Interviewer: The target is the tRNA-binding domain of methionine–tRNA ligase from Chlorobium limicola: DFLKVDLRVATVLGAEKVKKAGKLLKLQLKVGTEARQVLAGIAQFYSPEEMVGKQVVLVANLAERTIRGEISQGMILAVEGADGRLCVVEPVGDEINGQQIQ

The starting binder is a nanobody, numbered sequentially along its chain: QVQLVESGGGSVQAGGSLRLSCAASGSTSGIIVMGWFRQAPGKEREGVAALFTVGDYTYYANSVKGRFTVSLDNAKNTVYLQMNSLKPEDTALYYCAALALVLVPGSGLKQYVYWGQGTQVTVSA

Here is the predicted structure of the unmutated complex.
Amino acid sequence: DFLKVDLRVATVLGAEKVKKAGKLLKLQLKVGTEARQVLAGIAQFYSPEEMVGKQVVLVANLAERTIRGEISQGMILAVEGADGRLCVVEPVGDEINGQQIQ
Amino acid sequence: QVQLVESGGGSVQAGGSLRLSCAASGSTSGIIVMGWFRQAPGKEREGVAALFTVGDYTYYANSVKGRFTVSLDNAKNTVYLQMNSLKPEDTALYYCAALALVLVPGSGLKQYVYWGQGTQVTVSA
Repeated sequence: DFLKVDLRVATVLGAEKVKKAGKLLKLQLKVGTEARQVLAGIAQFYSPEEMVGKQVVLVANLAERTIRGEISQGMILAVEGADGRLCVVEPVGDEINGQQIQ
Repeated sequence: QVQLVESGGGSVQAGGSLRLSCAASGSTSGIIVMGWFRQAPGKEREGVAALFTVGDYTYYANSVKGRFTVSLDNAKNTVYLQMNSLKPEDTALYYCAALALVLVPGSGLKQYVYWGQGTQVTVSA
């Protein structure tokens, strides 16, 4: 139950910085046939422009949250490097949007 | 290959506290979730508490909410379980677990679960 994490490939359709929250990007994701908005604390390491078009890994089975007045419908995966930088997990492949990581 | 080593188990009286630790070593960069499970004699292993290694999402079993707190020291790859207000029904073998994403050549990105050997917690009435 605790480790039943629904990991899906999503494509970033849009991204923008969140006003008065300098560490947050607001991402519009395509996940199969649905769209989701997700807030991610990656703005210090990623610009909105470089996020658009990326494939990311979405944790799809998390409860909605409100963060700084914005709704977040999940979380994208990142790892932290030794120097404290966040690195977004990026699946590679054609036509994998929406697929579940087994 | 991830190795998980638990510590901090022991015996306490009801109402007491214990803090469990689980240190992860080896190929730890792909770990995305760490957490705690427990298994009492004759029962199925059940989830207790877990967190994502990046972000602030945590999860607790209903039976432990308000009494147990899971936390992480990312620099040490060590997850902790603070157990307060312990009850006899908390008696169990407590296991650390980690979920990792691993790139497998030819197969792509896969999820793997690693388990520790367990640490015994005994709560007497």

What is the site like?

Designer: Largely hydrophobic. The target's Phe2, Leu3 and Val5 meet the nanobody's framework and CDR loops. CDR2 covers target Val59, Met75 and Leu77, its Asp56 forming a salt bridge with target Arg65, while CDR3 reaches target Ile101 and Gln102. All structures and binding effects here are computed, with nothing measured. Each trial mutates the template, the best design so far.

Interviewer: If you try Y59M, what do you anticipate for binding?

Designer: Essentially no predicted change. In CDR2, methionine rests against target Phe2 as tyrosine does, so a ring seems unnecessary there. The template stays.

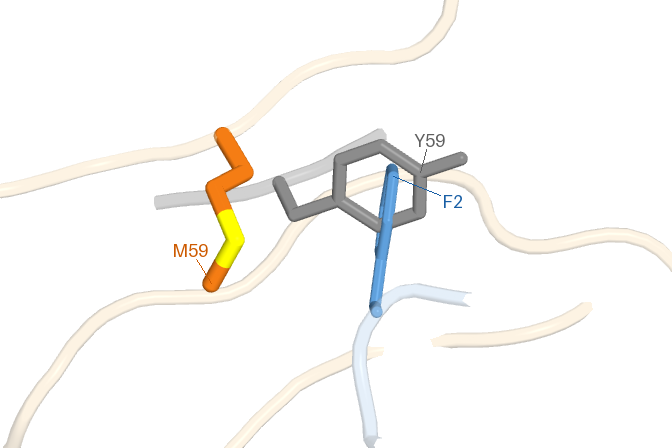
Y59M beside target Phe2, with the old side chain gray, the new one orange and target residues blue. These views use one predicted model apiece and draw its polar contacts as dashes; a bond that most other predictions lack is treated as absent in the text.

Interviewer: Does S29I make a stronger or weaker binder?

Designer: Neither, by prediction. This CDR1 serine only grazes target Val79, and isoleucine merely brushes Val79 and Glu80. Binder Asn74 gains a hydrogen bond to that glutamate, without evident benefit. Serine stays.

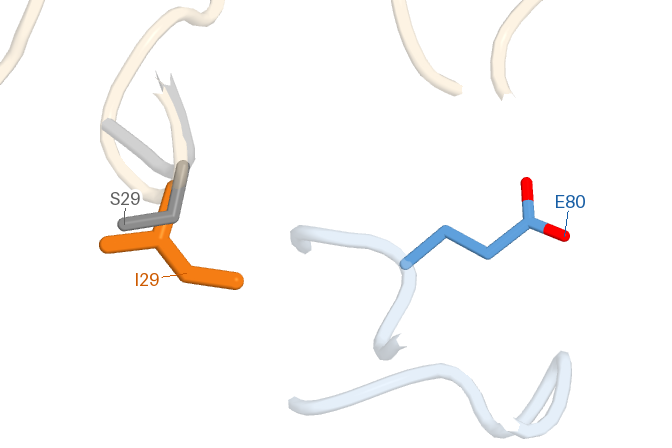
S29I near target Glu80.

Interviewer: Where does F52M land relative to the template?

Designer: Below it in the predictions. Phe52 in CDR2 lies against target Val5, Val59, Met75 and Leu77. With methionine, the binder cannot be placed reliably. A flexible chain may fill that hydrophobic patch less well than a broad ring.

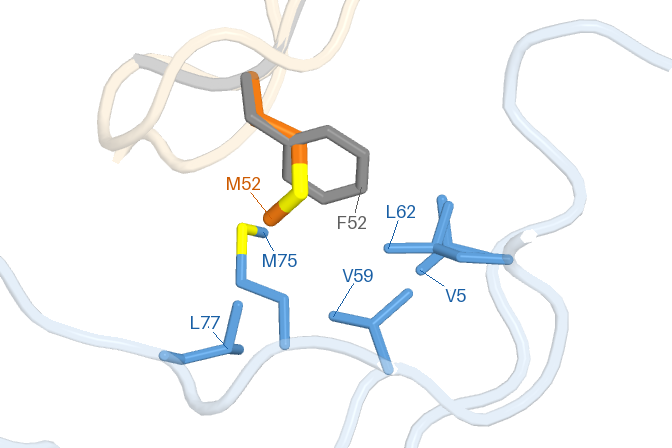
F52M overlaid on the earlier pose, with target Val5, Val59, Met75 and Leu77.

Interviewer: What would you expect from Y59G+L99G?

Designer: A predicted decline. Binder Tyr59 covers target Phe2, and Leu99 in CDR3 covers target Val5. Glycines remove both side chains, and the binding arrangement becomes uncertain. Lost hydrophobic cover is a plausible cause, but I can't divide the blame.

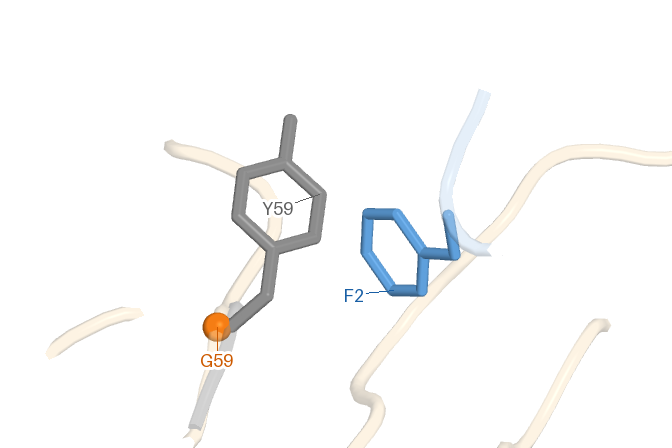
Y59G overlaid on the earlier pose, with target Phe2.

Interviewer: Is G55F+Y57I stronger or weaker?

Designer: Weaker, as modelled. In CDR2, Gly55 just reaches target Met75, while Tyr57 lies across target Leu62, Arg65 and Met75. The variant has no dependable placement. Crowding at 55 or losing the ring at 57 could each be responsible.

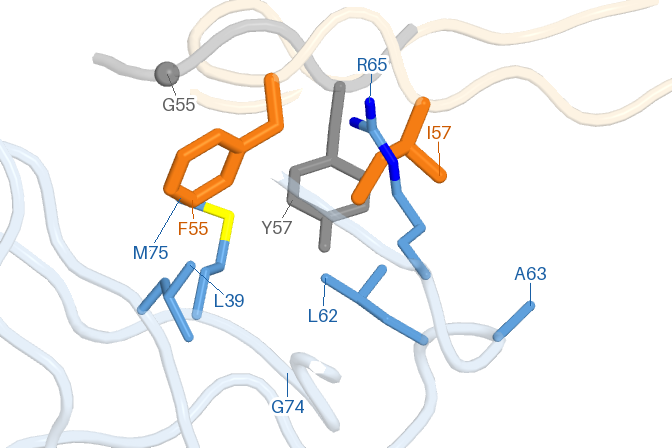
G55F+Y57I with target Leu62, Arg65 and Met75.

Interviewer: How does V33L compare with the template?

Designer: It comes out above in the predictions and becomes the template. Both side chains at this CDR1 position touch target Leu3, and the longer leucine may fit more snugly. The contacts don't really explain the gain, since binder Phe52 loses target Leu77 and binder Gln111 loses target Leu7.

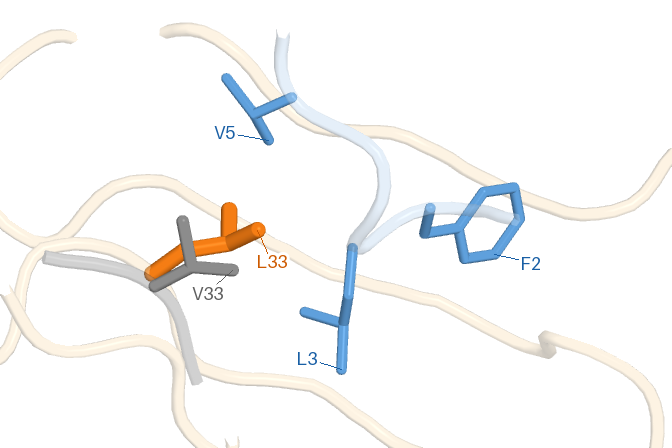
V33L beside target Phe2, Leu3 and Val5.

Interviewer: What outcome do you anticipate for L101F?

Designer: A decline in predicted binding. The binder's Leu101, in CDR3, nestles against target Leu7 and Leu77. Phenylalanine leaves the model unsure how the proteins meet. It is hydrophobic too, but perhaps too bulky or rigid for that space.

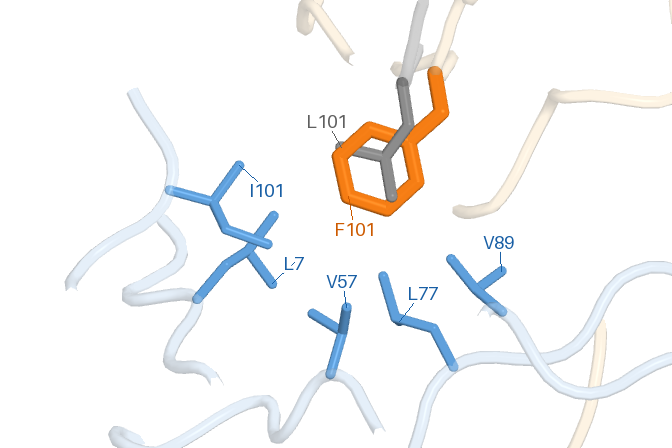
L101F with target Leu7, Leu77 and Ile101.

Interviewer: Would you call Q111R stronger or weaker?

Designer: Much stronger, by prediction, so it becomes the template. Gln111 in CDR3 hydrogen-bonds to the backbone of target Ile101, and its own backbone pairs with that of target Gln102. Arginine keeps those bonds, adds others to the backbone of target Leu3 and Val5, and leans against target Leu7 and Gln102.

Its long chain ends in a group rich in hydrogen-bond donors, well suited to backbone carbonyls, and probably ties both ends of the domain to CDR3. Other contacts shift too: binder Leu33 gains target Phe2, and binder Phe52 regains target Leu77 while binder Leu101 loses it.

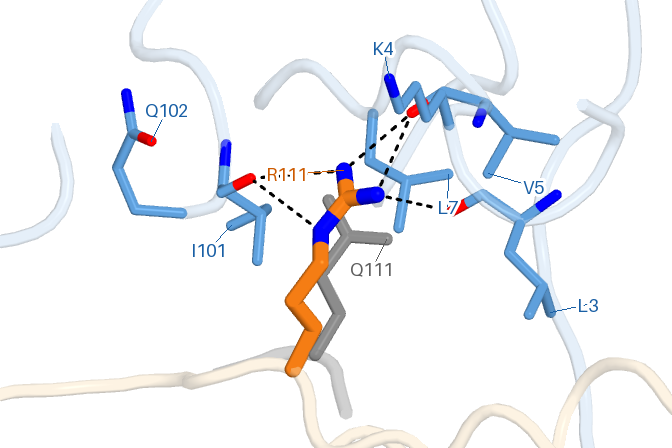
Q111R among target Leu3, Val5, Leu7, Ile101 and Gln102.

Interviewer: Where does S107R land?

Designer: On par in the predictions. This CDR3 serine skims target Glu95. Arginine might seem a natural partner for glutamate, but it makes no lasting contact with the target. The template is unchanged.

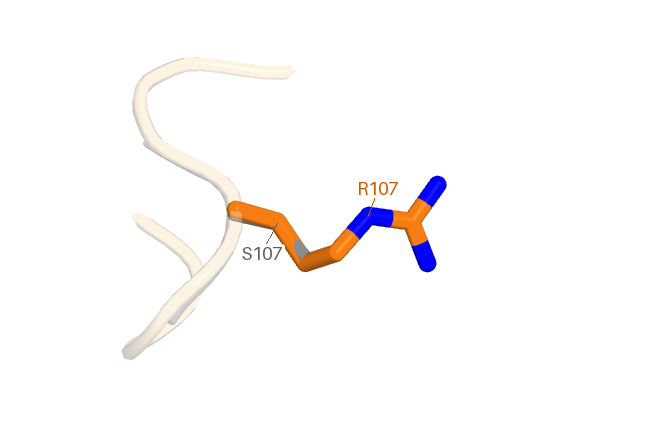
S107R, with no target residue close enough to draw.

Interviewer: If you try R111Y, what happens to binding?

Designer: A large predicted decline. Tyrosine still touches target Gln102, but the hydrogen bonds to the target's backbone disappear. Binder Leu101 and Leu103 also lose target Leu7 and Val92, respectively. A stiff ring with one hydroxyl apparently cannot replace arginine's spread of donors.

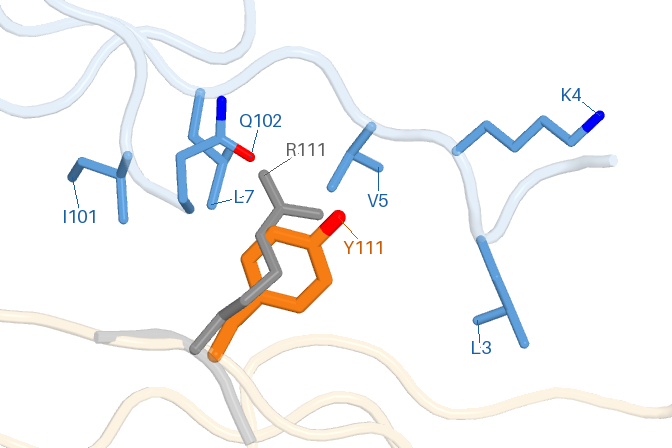
R111Y with target Leu3, Val5, Ile101 and Gln102.

Interviewer: Is Y59F stronger or weaker?

Designer: Neither; its predicted binding is comparable. Phenylalanine keeps target Phe2 and adds target Leu62, while binder Leu33 slips off that same Phe2. As with methionine, the hydroxyl seems dispensable. Tyr59 stays.

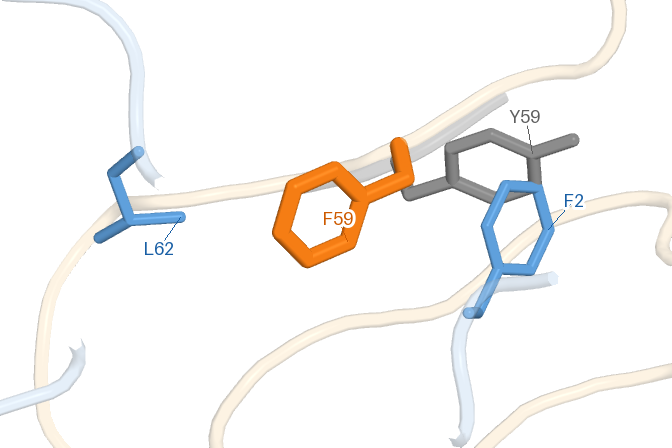
Y59F with target Phe2 and Leu62.

Interviewer: Where does F52V fall against the template?

Designer: Far below, as computed. Binder Phe52 now spans target Val59, Met75 and Leu77, and with valine no convincing arrangement emerges. The short, branched side chain probably cannot reach across the patch.

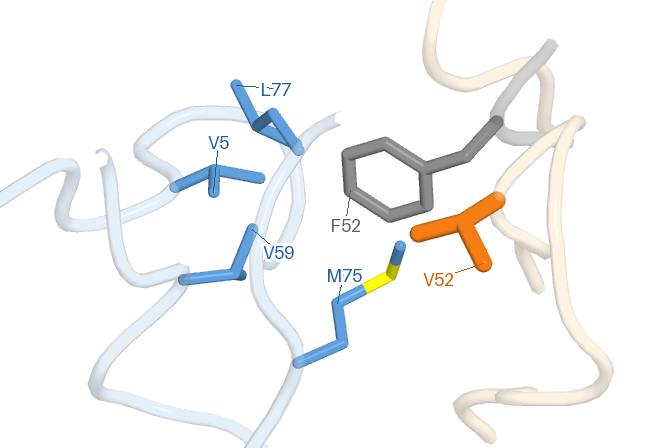
F52V with target Val59, Met75 and Leu77.

Interviewer: What do you anticipate from L33I+R111Y?

Designer: A steep predicted decline. Binder Leu33 contacts target Phe2, whereas isoleucine only grazes target Leu3 and Val5. Tyr111 sits against target Ile101 and Gln102 without arginine's hydrogen bonds. R111Y alone already does great harm, so isoleucine's own effect is unclear.

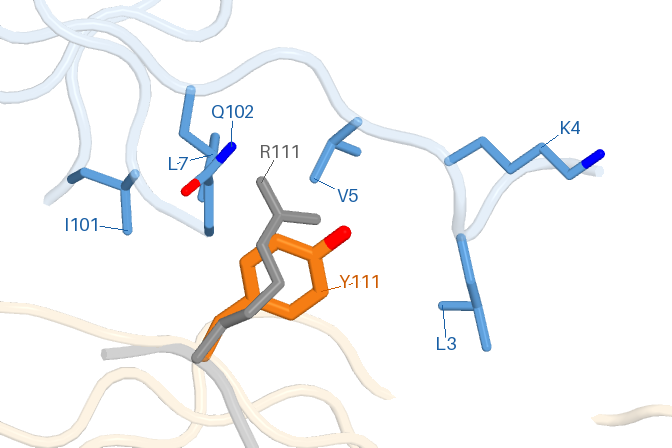
R111Y from the paired mutation, with target Leu3, Val5, Ile101 and Gln102.

Interviewer: Does V54L+Y59V give a stronger or weaker binder?

Designer: A much weaker one, by prediction. In CDR2, leucine keeps Val54's contacts with target Ala78, Val79 and Leu86. Valine at 59 still meets target Phe2, though binder Leu33 loses it. So little change hardly explains the drop, and neither mutation is isolated.

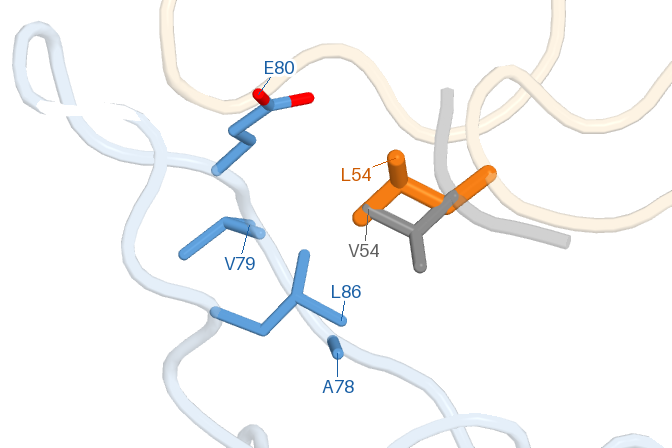
V54L with target Ala78, Val79 and Leu86.

Interviewer: Where does S107R+Y112Q land?

Designer: Above the template in the predictions, so both mutations carry forward. Position 107 gives up its slight touch of target Glu95, and neither tyrosine nor glutamine at 112, also in CDR3, consistently meets the target. Binder Leu101 even loses target Leu7. Since S107R alone is neutral, Y112Q or the combination seems responsible, but the contacts don't show why.

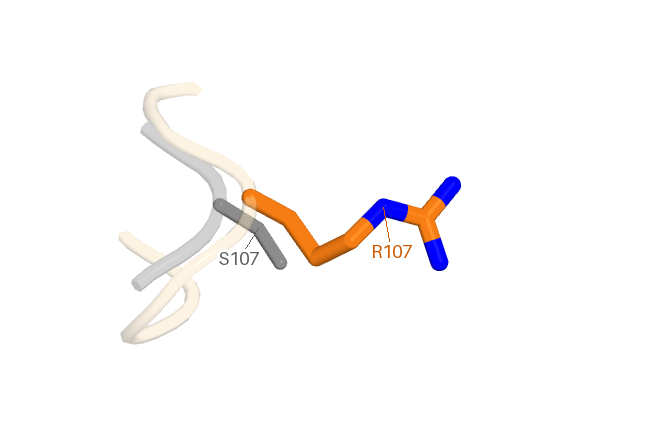
S107R from the paired mutation, with no target residue near enough to draw.

Interviewer: What would you expect from A50V?

Designer: A decline in modelled binding. Valine at this CDR2 position touches target Phe2 as alanine does, but binder Leu33 and Tyr59 both lose that ring. Binder Arg111 also loses its hydrogen bond to target Leu3. The extra bulk may nudge the target's N-terminal segment out of its seat.

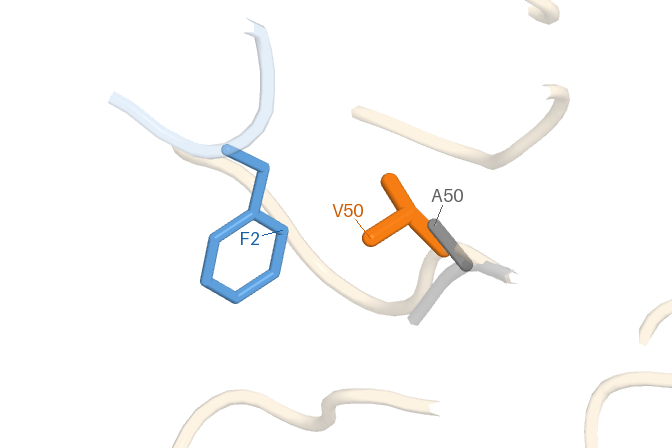
A50V beside target Phe2.

Interviewer: Is A50L+Y57D stronger or weaker?

Designer: Far weaker, as predicted. Leu50 touches target Phe2, but binder Tyr59 loses it. Asp57 keeps target Met75, gives up target Leu62 and forms a salt bridge with target Arg65, while binder Asp56 loses its own. The bridge therefore just moves. Binder Thr58 and Tyr59 gain hydrogen bonds to that arginine, evidently without compensating. Either crowding at 50 or the missing ring at 57 could contribute.

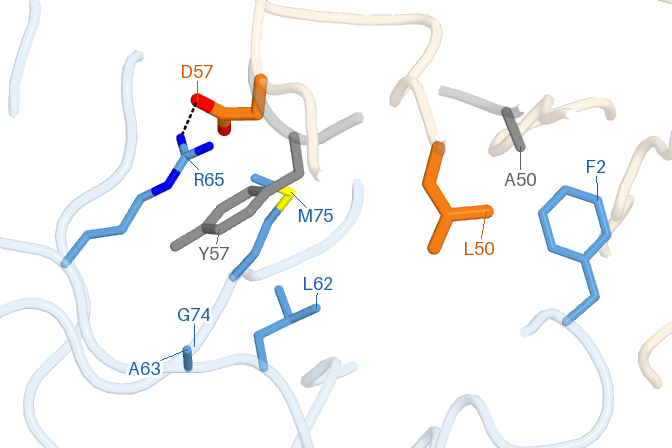
A50L+Y57D with target Phe2, Leu62, Arg65 and Met75.

Interviewer: How does F52Y compare with the template?

Designer: It falls below in the predictions, although tyrosine meets the same target Val59, Met75 and Leu77. The contacts alone don't explain that, but a hydroxyl may be costly to bury in such nonpolar surroundings.

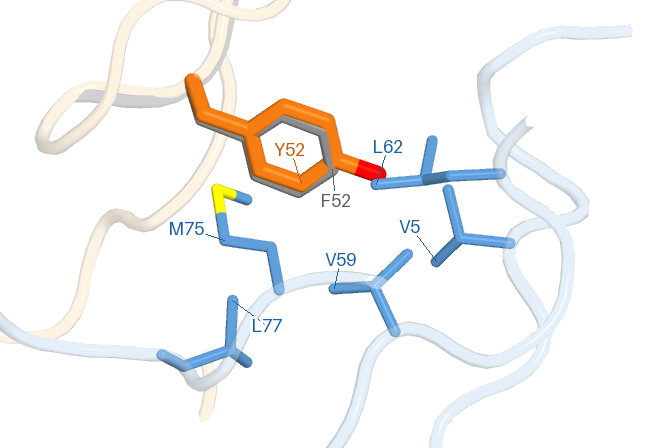
F52Y with target Val59, Met75 and Leu77.

Interviewer: What do you anticipate for G35F+R111N?

Designer: A large predicted decline, with no trustworthy placement of the binder. Gly35 in CDR1 lies just within reach of target Phe2, where a new ring might collide. Asparagine is probably too short to reproduce binder Arg111's bonds to the target's backbone. Their effects can't be separated.

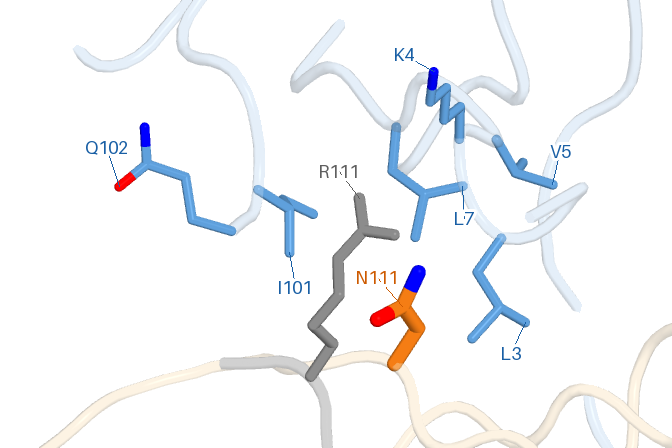
R111N with target Leu3, Val5, Ile101 and Gln102.

Interviewer: Which design comes out best overall?

Designer: The one carrying V33L+S107R+Q111R+Y112Q. It is predicted to bind far better than the starting nanobody, and its interface is modelled with confidence.

Its sequence is: QVQLVESGGGSVQAGGSLRLSCAASGSTSGIILMGWFRQAPGKEREGVAALFTVGDYTYYANSVKGRFTVSLDNAKNTVYLQMNSLKPEDTALYYCAALALVLVPGRGLKRQVYWGQGTQVTVSA

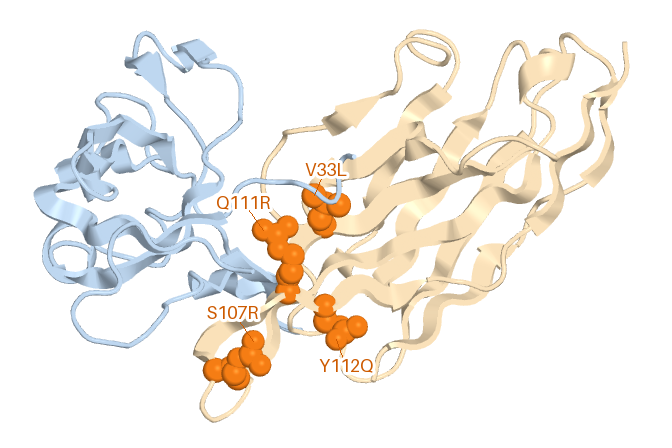
The final complex, with the target pale blue, the binder pale orange and side chains that differ from the start as orange spheres.

Interviewer: So what does this target want from a binder?

Designer: The predictions favor two features most clearly. One is arginine at binder position 111, bonding to the backbone of target Leu3, Val5 and Ile101. The other is phenylalanine at 52, against target Val59, Met75 and Leu77, where methionine, valine and tyrosine all fare worse.

Around target Phe2 and Leu3, they favor a close hydrophobic fit from binder Leu33, Phe37, Trp115 and a small Ala50. Position 59 accepts tyrosine, phenylalanine or methionine. The best design also keeps Val54, Tyr57 and the Asp56 salt bridge to target Arg65, though none is tested alone. Arg107 with Gln112 is favored for reasons the interface doesn't reveal.

The predictions argue against extra bulk at binder positions 50 and 101, and against trading arginine's hydrogen bonds at 111 for a tyrosine ring. Adding a hydrophobic side chain at 29 or a charge at 107, on the interface's fringe, brings no expected gain by itself.